Engineer: The target is a Glyco_hydro38C2 domain-containing protein.

Target sequence: MKYPAREEFLERFGLEPFKVDPEIGLFVYREGSEGQVEVEFSFSLVMRSFQVSIFIGGVEVSVISSEGVDSISIFEYAGRSGLRIEFISELGLSKAELVLEPTIHLVWSRLV

Starting minibinder: MLELLSQTVEVDGNVLYERTVYRVDGEVFVLEKEIRLDDGVVTVEISVYEADEESVLAEERRR

Here is the predicted structure of the unmutated complex.
Amino acid sequence: MKYPAREEFLERFGLEPFKVDPEIGLFVYREGSEGQVEVEFSFSLVMRSFQVSIFIGGVEVSVISSEGVDSISIFEYAGRSGLRIEFISELGLSKAELVLEPTIHLVWSRLV
Amino acid sequence: MLELLSQTVEVDGNVLYERTVYRVDGEVFVLEKEIRLDDGVVTVEISVYEADEESVLAEERRR
């Protein structure tokens, strides 16, 4: 599983981990304004998983996750920056794109 | 405190649109969700943004 080092998250987004659990290789990050809109994304190297949660006023209003993560990369394109996630699928293409700046936007596609 | 101001759900063929409007401490936030099924692929698109309450109410009245 390919993923950005914590130094890259700090350099590119000014983010340090909100939580780390070494036993399952879990890294949790949060971006946004506490008490308003926050996005939380996490990945586990052991579970090979990626999850996004959106909070408004401290309440989780949306969550989406999947296992089978192949790679996580940082992108910057057309004035937007965030994460691109590719999954291993027996049936083909599964991917997600999480825009972190300038505004939060998520696209998550999977074969069913 | 989070208040729910409105929520609309529309289904148009293979697409479900959901728009939820919240208020937090006098500010208004919109959560938009689109779920689309095309050729065996489910795509979920989510946008969250701050909005002006009068603008949101004006849009609701046009419907």

Analyst: All structures, and all verdicts on whether binding rises, falls or holds, are computed rather than measured.

Engineer: Does editing the binder with p.Tyr22Arg/p.Phe29Ser/p.Val48Ile improve recognition of the target?

Analyst: No, predicted recognition is about the same, so the starting design remains the incumbent. Binder Tyr22 originally rests on target Ile56 and Val61, binder Phe29 on target Gln36, Val37 and Ile56, and binder Val48 on target Val37 and Ile54. None of the replacements keeps a stable contact. The binder shifts and brings its Leu37 against target Ile56, which may offset the loss.

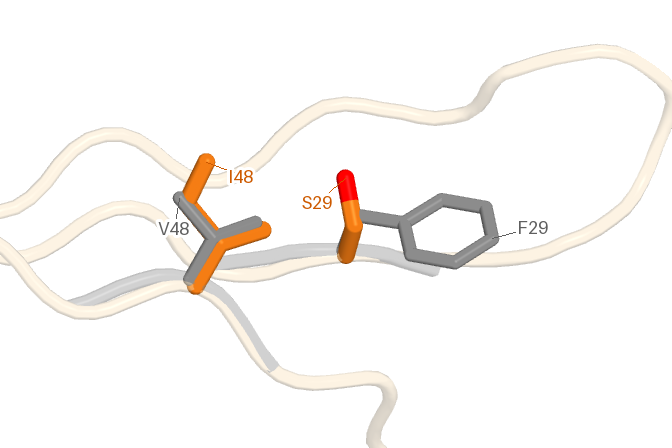
Binder edits p.Val48Ile and p.Phe29Ser, with the old binder overlaid on the new pose; close-ups show old side chains gray, new ones orange and any target residues blue. Only one of the repeated predictions is pictured each time, with dashes for its possible hydrogen bonds; the text goes by what most predictions agree on, which may be fewer bonds.

Engineer: Is the p.Val24Gln/p.Leu31Trp variant a stronger or weaker binder than the incumbent?

Analyst: Weaker, by prediction. In the incumbent, binder Val24 lies against target Gly57, and binder Leu31 against target Val61. The variant cannot be placed reliably, so its contacts are unknown. A polar glutamine or a bulky tryptophan may fit poorly where smaller aliphatic groups sit.

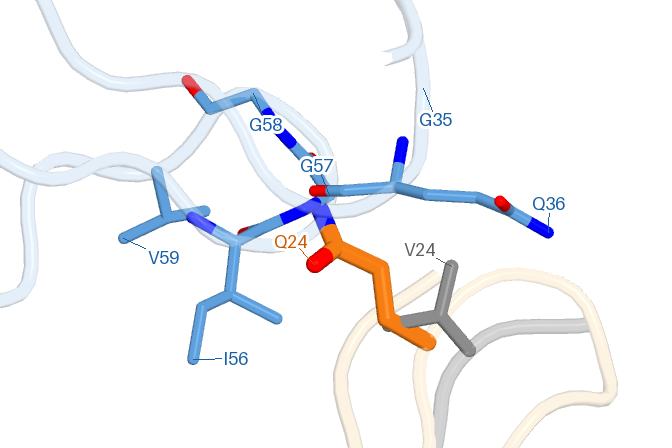
Binder edit p.Val24Gln, overlaid on the earlier pose, with target residues including Gln36, Ile56, Gly57 and Val59.

Engineer: After p.Thr8Ser/p.Ser47Asp/p.Glu53Leu, does the binder attach better?

Analyst: No, it is predicted to attach about as before, and the edits are dropped. In a shifted pose, binder Ser8 touches and hydrogen-bonds to target Ser109, where threonine has no lasting contact. Binder position 47 loses its faint touch on target Ile104 and His105, while position 53, in the binder's helix, stays out of the interface.

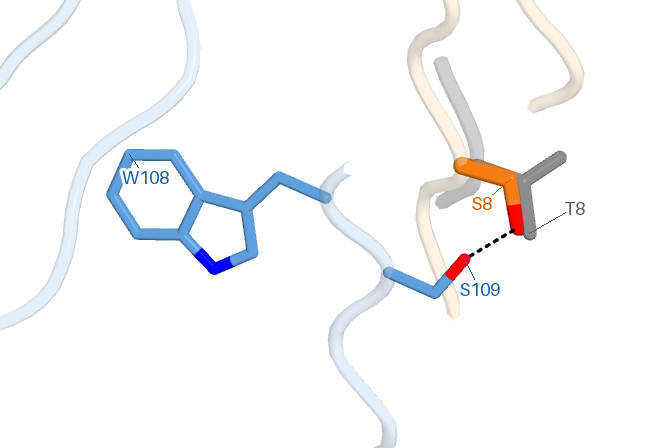
Binder edit p.Thr8Ser near target Trp108 and Ser109, with the old binder overlaid on the new pose.

Engineer: How does p.Glu27Arg/p.Glu32Asp affect the thermodynamic favourability of binding?

Analyst: Computed favourability goes up, and this variant becomes the incumbent. Both positions lie in the binder's third strand. Arg27 hydrogen-bonds to target Gln36, as the glutamate does, and binder position 32 has no regular target partner in either form. Arginine's reach and donor groups may suit that amide better, but this step cannot separate the two edits.

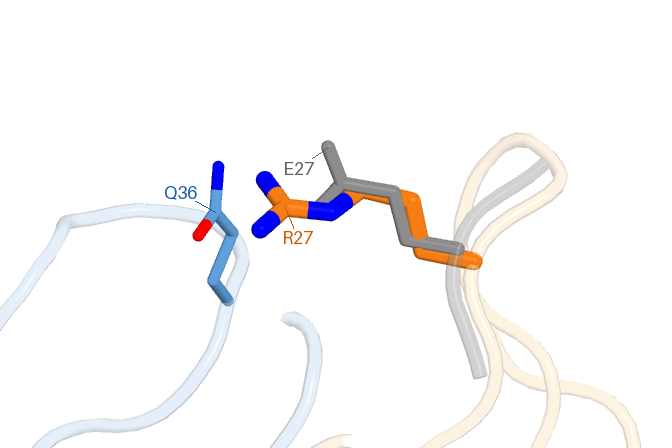
Binder edit p.Glu27Arg beside target Gln36.

Engineer: Which direction does binding move with p.Phe29Met/p.Ile46Leu?

Analyst: Predicted binding stays roughly flat, so the incumbent holds. Binder position 29 loses its packing against target Gln36, Val37 and Ile56. Binder position 46 loses both its packing and its backbone hydrogen bond with target Leu106. Binder Val42 newly meets target Ile56, but the contacts hardly explain why such losses are tolerated.

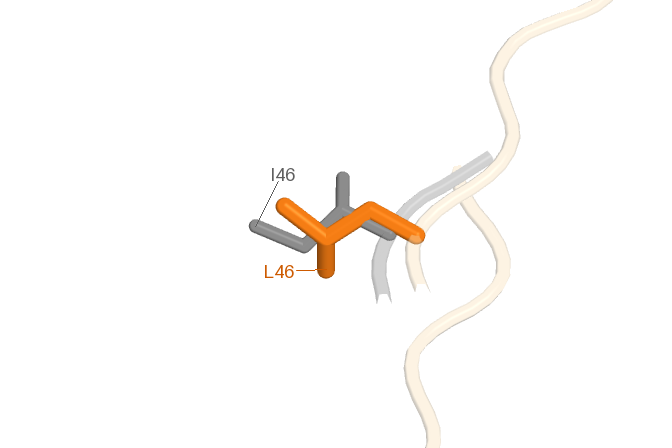
Binder edit p.Ile46Leu, with the old binder overlaid on the new pose.

Engineer: Does p.Val41Gln confer improved recognition of the target?

Analyst: Yes, predicted recognition improves, and the edit is carried forward. Val41, in the binder's fourth strand, only grazes target Ser109, Arg110 and Leu111. With glutamine, the pose shifts and the side chain settles against target Ser109. A longer, polar group plausibly makes a better neighbour for that serine.

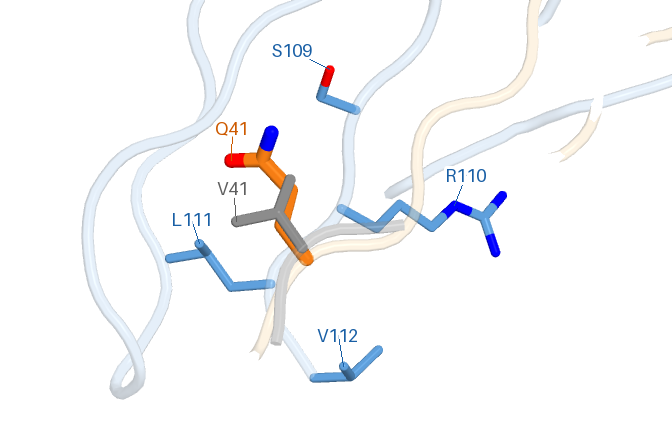
Binder edit p.Val41Gln with target Ser109, Arg110, Leu111 and Val112.

Engineer: Is the p.Glu45Leu variant stronger or weaker than the incumbent?

Analyst: It is modelled as weaker. Glu45, in the binder's fourth strand, hydrogen-bonds to target His105 and lies against target His105 and Val107. Leucine holds neither contact, the pose moves, and binder Gln41 leaves target Ser109. Leucine's side chain cannot accept a hydrogen bond, which suggests that the carboxylate helps position this strand.

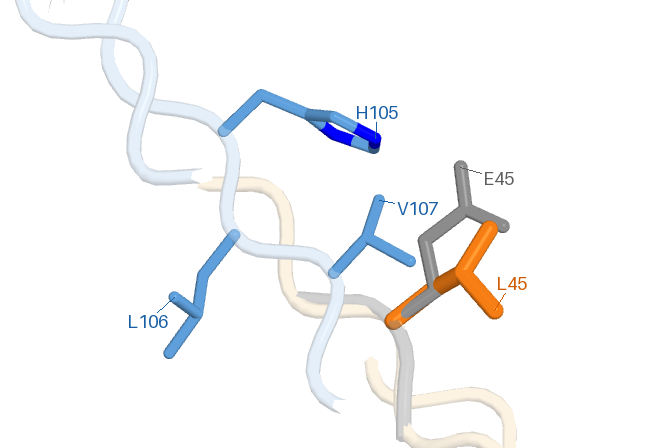
Binder edit p.Glu45Leu with target His105, Leu106 and Val107.

Engineer: Does the binder attach better after p.Tyr22Phe?

Analyst: No, it is expected to attach less well, so tyrosine stays. Either ring, projecting from the binder's second strand, covers target Ile56 and Val61. Only the hydroxyl is removed, and the contacts do not show why that matters.

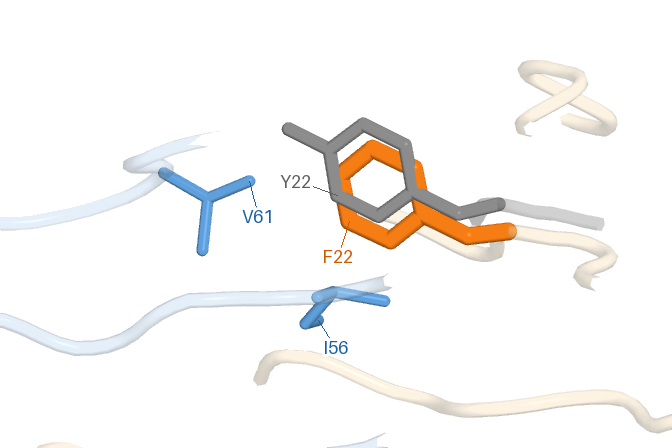
Binder edit p.Tyr22Phe with target Ile56 and Val61.

Engineer: What happens to the favourability of binding with p.Leu2Phe/p.Thr43Met/p.Glu45Tyr?

Analyst: It goes down sharply in the prediction. The incumbent has loop residue Leu2 against target Ile56 and Val59, its Thr43 hydrogen-bonded to target Ser109, and its Glu45 engaging target His105 and Val107. The variant adopts a different pose in which none of the replacements holds on to the target. Added bulk and lost hydrogen bonds could both contribute.

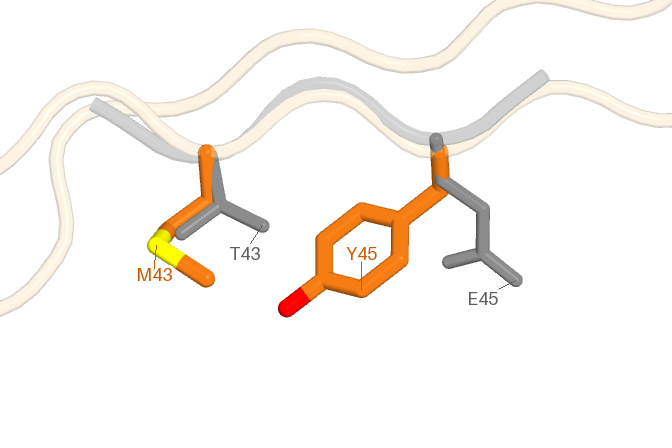
Binder edits p.Glu45Tyr and p.Thr43Met, with the old binder overlaid on the new pose.

Engineer: Which way does binding move with p.Gln41Val/p.Ser47Asp?

Analyst: Downward, as computed, so neither edit is kept. Binder position 41 trades target Ser109 for Leu111, while binder Thr43 gains packing against that serine. Binder Ser47, which in the incumbent hydrogen-bonds to target His105, becomes an aspartate that simply rests against it. Undoing the earlier glutamine gain is a likely cause, though the aspartate may share responsibility.

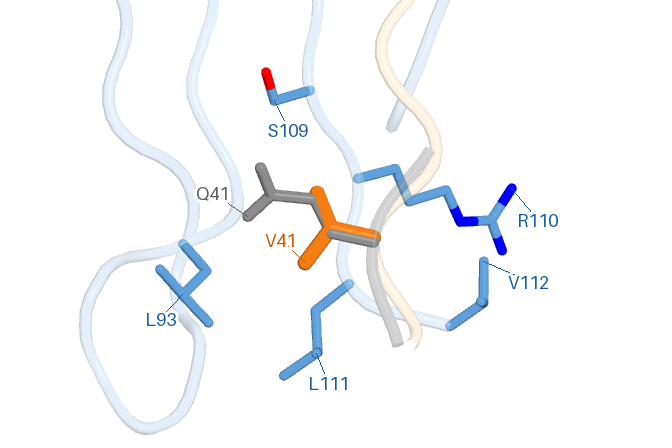
Binder edit p.Gln41Val with target Leu93, Ser109, Arg110, Leu111 and Val112.

Engineer: Does p.Gln7Arg/p.Ser47Asp/p.Ser55Glu improve recognition?

Analyst: Yes, predicted recognition improves greatly, and all three edits enter the incumbent. Binder Asp47 again replaces a hydrogen bond to target His105 with packing. Binder positions 7, in the first strand, and 55, in the helix, make no persistent target contact before or after. The contacts leave the gain unexplained. The new charges might act at a distance or on the binder's fold, and aspartate cannot take the credit alone, having also appeared in a neutral step and a losing one.

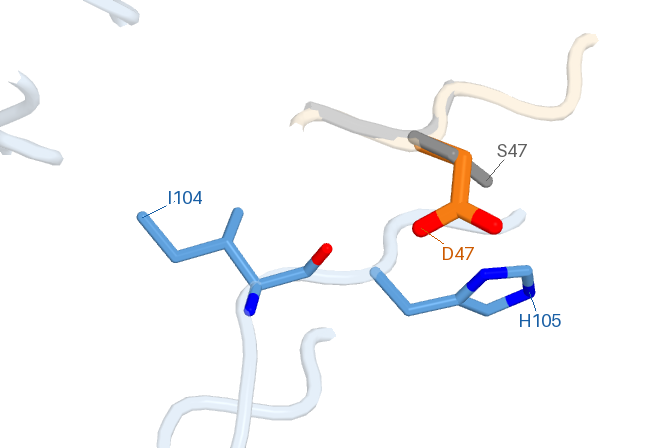
Binder edit p.Ser47Asp with target Ile104 and His105.

Engineer: Is the p.Leu2Val variant a stronger or weaker binder?

Analyst: Neither; it is predicted to be about on par with the incumbent, which keeps leucine. The binder's Leu2 touches target Ile56 and Val59, whereas valine touches target Gly57 and Val59. The shorter branched side chain seems to find a comparable resting place on the same patch.

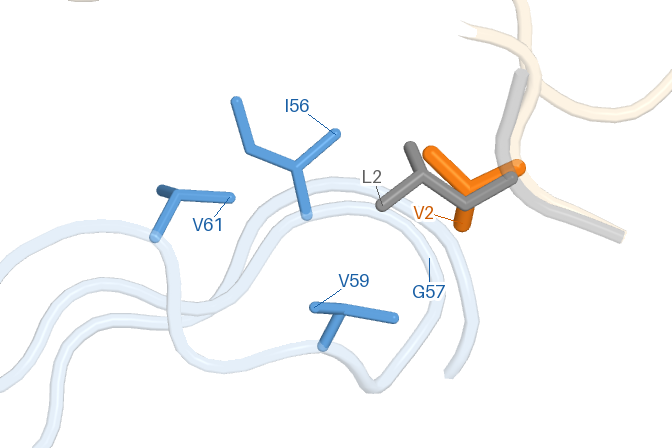
Binder edit p.Leu2Val with target Ile56, Gly57, Val59 and Val61.

Engineer: After p.Leu2Thr/p.Gly40Asp/p.Thr43Glu, does the binder attach better than before?

Analyst: No, modelled attachment is much the same, and the incumbent stands. Binder Thr2 gives up target Ile56, keeps target Val59 and hydrogen-bonds to the backbone of target Gly57. Binder Asp40 preserves glycine's backbone bond to target Val112. Binder Glu43 still hydrogen-bonds to target Ser109 and also reaches target Val107. Meanwhile binder Gln41 moves from target Ser109 to Leu111, and binder Val42 loses its packing with target Val112. These gains and losses may cancel.

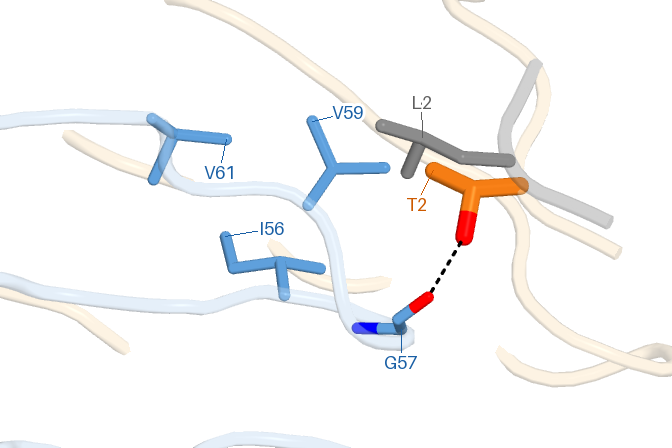
Binder edit p.Leu2Thr with target Ile56, Gly57, Val59 and Val61.

Engineer: How is the favourability of binding affected by p.Val24Trp/p.Leu37Val/p.Asp47Glu?

Analyst: Predicted favourability falls steeply. Binder position 24 loses target Gly57, and binder position 47 loses target His105. Binder Val37 gains contacts with target Ile56 and Val59 that leucine lacks, without rescuing the design. Tryptophan may be too large beside the target's glycine loop, or glutamate too long beside its histidine, but neither is tested alone.

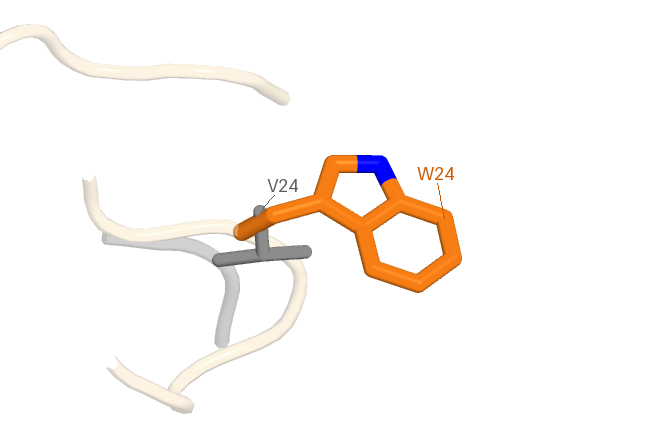
Binder edit p.Val24Trp, with the old binder overlaid on the new pose.

Engineer: In which direction does p.Tyr22Glu/p.Phe29Tyr/p.Asp47Ser move binding?

Analyst: Far downward, by prediction. In the incumbent, the rings of binder Tyr22 and Phe29 together cover target Gln36, Val37, Ile56 and Val61, and binder Asp47 meets target His105. No trustworthy arrangement emerges for the variant. Putting a charge and an extra hydroxyl on a mostly hydrophobic patch could be costly, although the change at binder position 47 may also count.

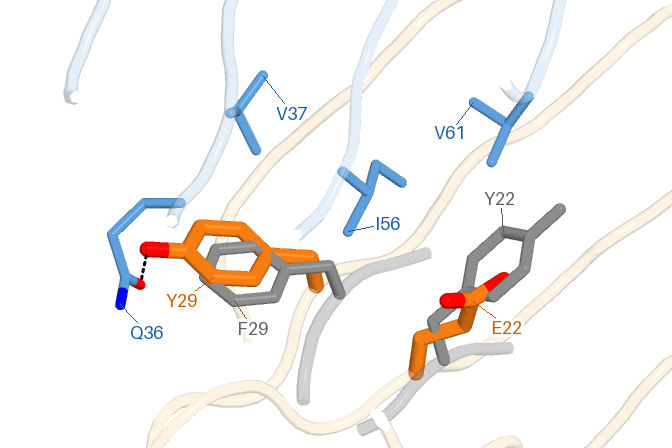
Binder edits p.Phe29Tyr and p.Tyr22Glu with target Gln36, Val37, Ile56 and Val61.

Engineer: Does p.Leu2Phe/p.Gln41Lys/p.Asp47Leu confer better recognition?

Analyst: No, computed recognition is much worse. All three binder positions disengage: 2 from target Ile56 and Val59, 41 from target Ser109, and 47 from target His105. Both variants with Phe2 in the binder fare very poorly, while valine and threonine are tolerated. That suggests a size limit, though phenylalanine always comes with other edits.

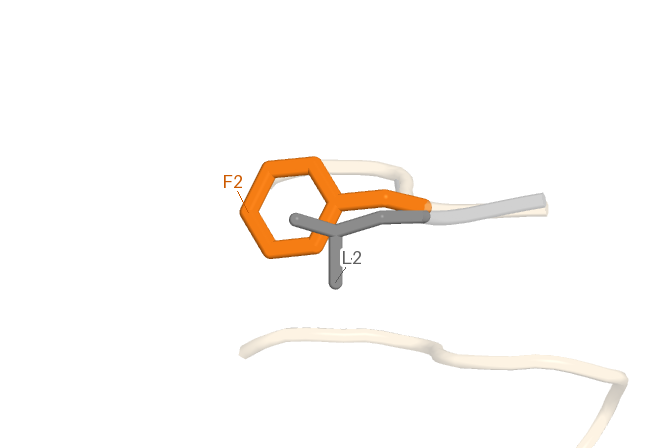
Binder edit p.Leu2Phe, with the old binder overlaid on the new pose.

Engineer: Is the p.Lys33Gln variant stronger or weaker than the incumbent?

Analyst: Neither; predicted binding is about level, and lysine stays. Both side chains, on the binder's third strand, merely brush target Ser62, so the charge there appears to matter little.

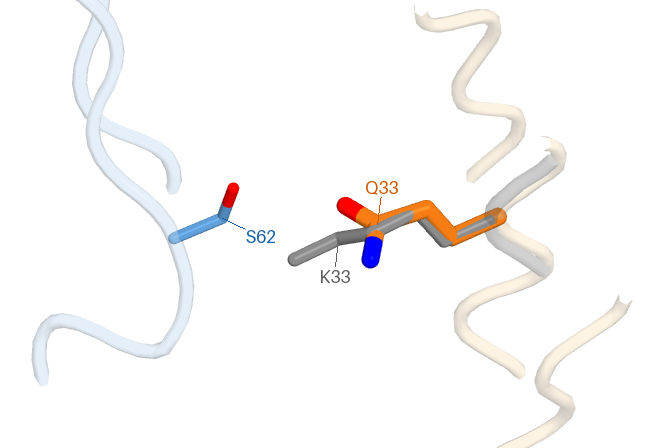
Binder edit p.Lys33Gln beside target Ser62.

Engineer: Which design is best overall?

Analyst: The incumbent carrying p.Gln7Arg/p.Glu27Arg/p.Glu32Asp/p.Val41Gln/p.Ser47Asp/p.Ser55Glu. It is predicted to bind far better than the starting design, and its interface is modelled with confidence.

Final sequence: MLELLSRTVEVDGNVLYERTVYRVDGRVFVLDKEIRLDDGQVTVEIDVYEADEEEVLAEERRR

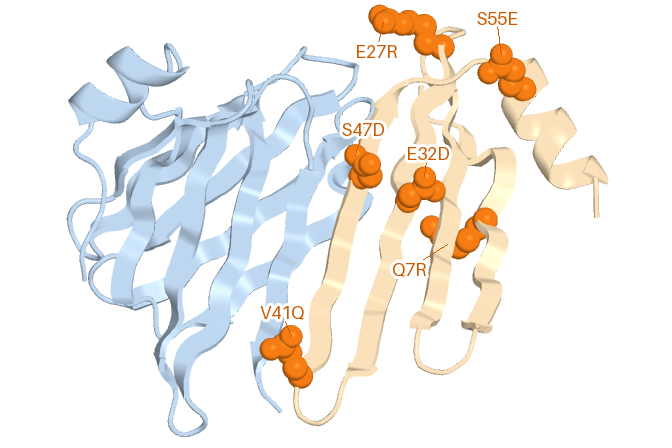
The whole final complex, with the target pale blue, the binder pale orange and side chains that differ from the start as orange spheres.

Engineer: What does this target want from a binder?

Analyst: The predictions favour a paired strand beside a covered hydrophobic patch. Binder Gly40, Val42, Val44 and Ile46 form backbone hydrogen bonds with target Val112, Arg110, Trp108 and Leu106, respectively. The alternating binder positions suit polar side chains: Gln41 and Thr43 at target Ser109, and Glu45 and Asp47 at target His105. Single edits support glutamine over valine at 41 and glutamate over leucine at 45.

On the patch, binder Leu2, Tyr22, Val24, Phe29, Leu31 and Val48 cover target Val37, Ile54, Ile56, Gly57, Val59 and Val61. Binder Val44 meets target Ile64, and binder Arg27 hydrogen-bonds to target Gln36. In this pose, the predictions favour modest branched side chains at binder positions 2 and 24, and tyrosine over phenylalanine at 22, although variants with rearranged contacts can lose aromatic packing and stay level.

They argue against a hydrophobic replacement for binder Glu45. Less certainly, because the edits come in groups, they disfavour large aromatics at binder positions 2, 24 and 31, a negative charge at 22, and replacing Asp47. They favour keeping binder Arg7, Asp47 and Glu55 as a set, and Arg27 with Asp32, even though only some of those residues touch the target.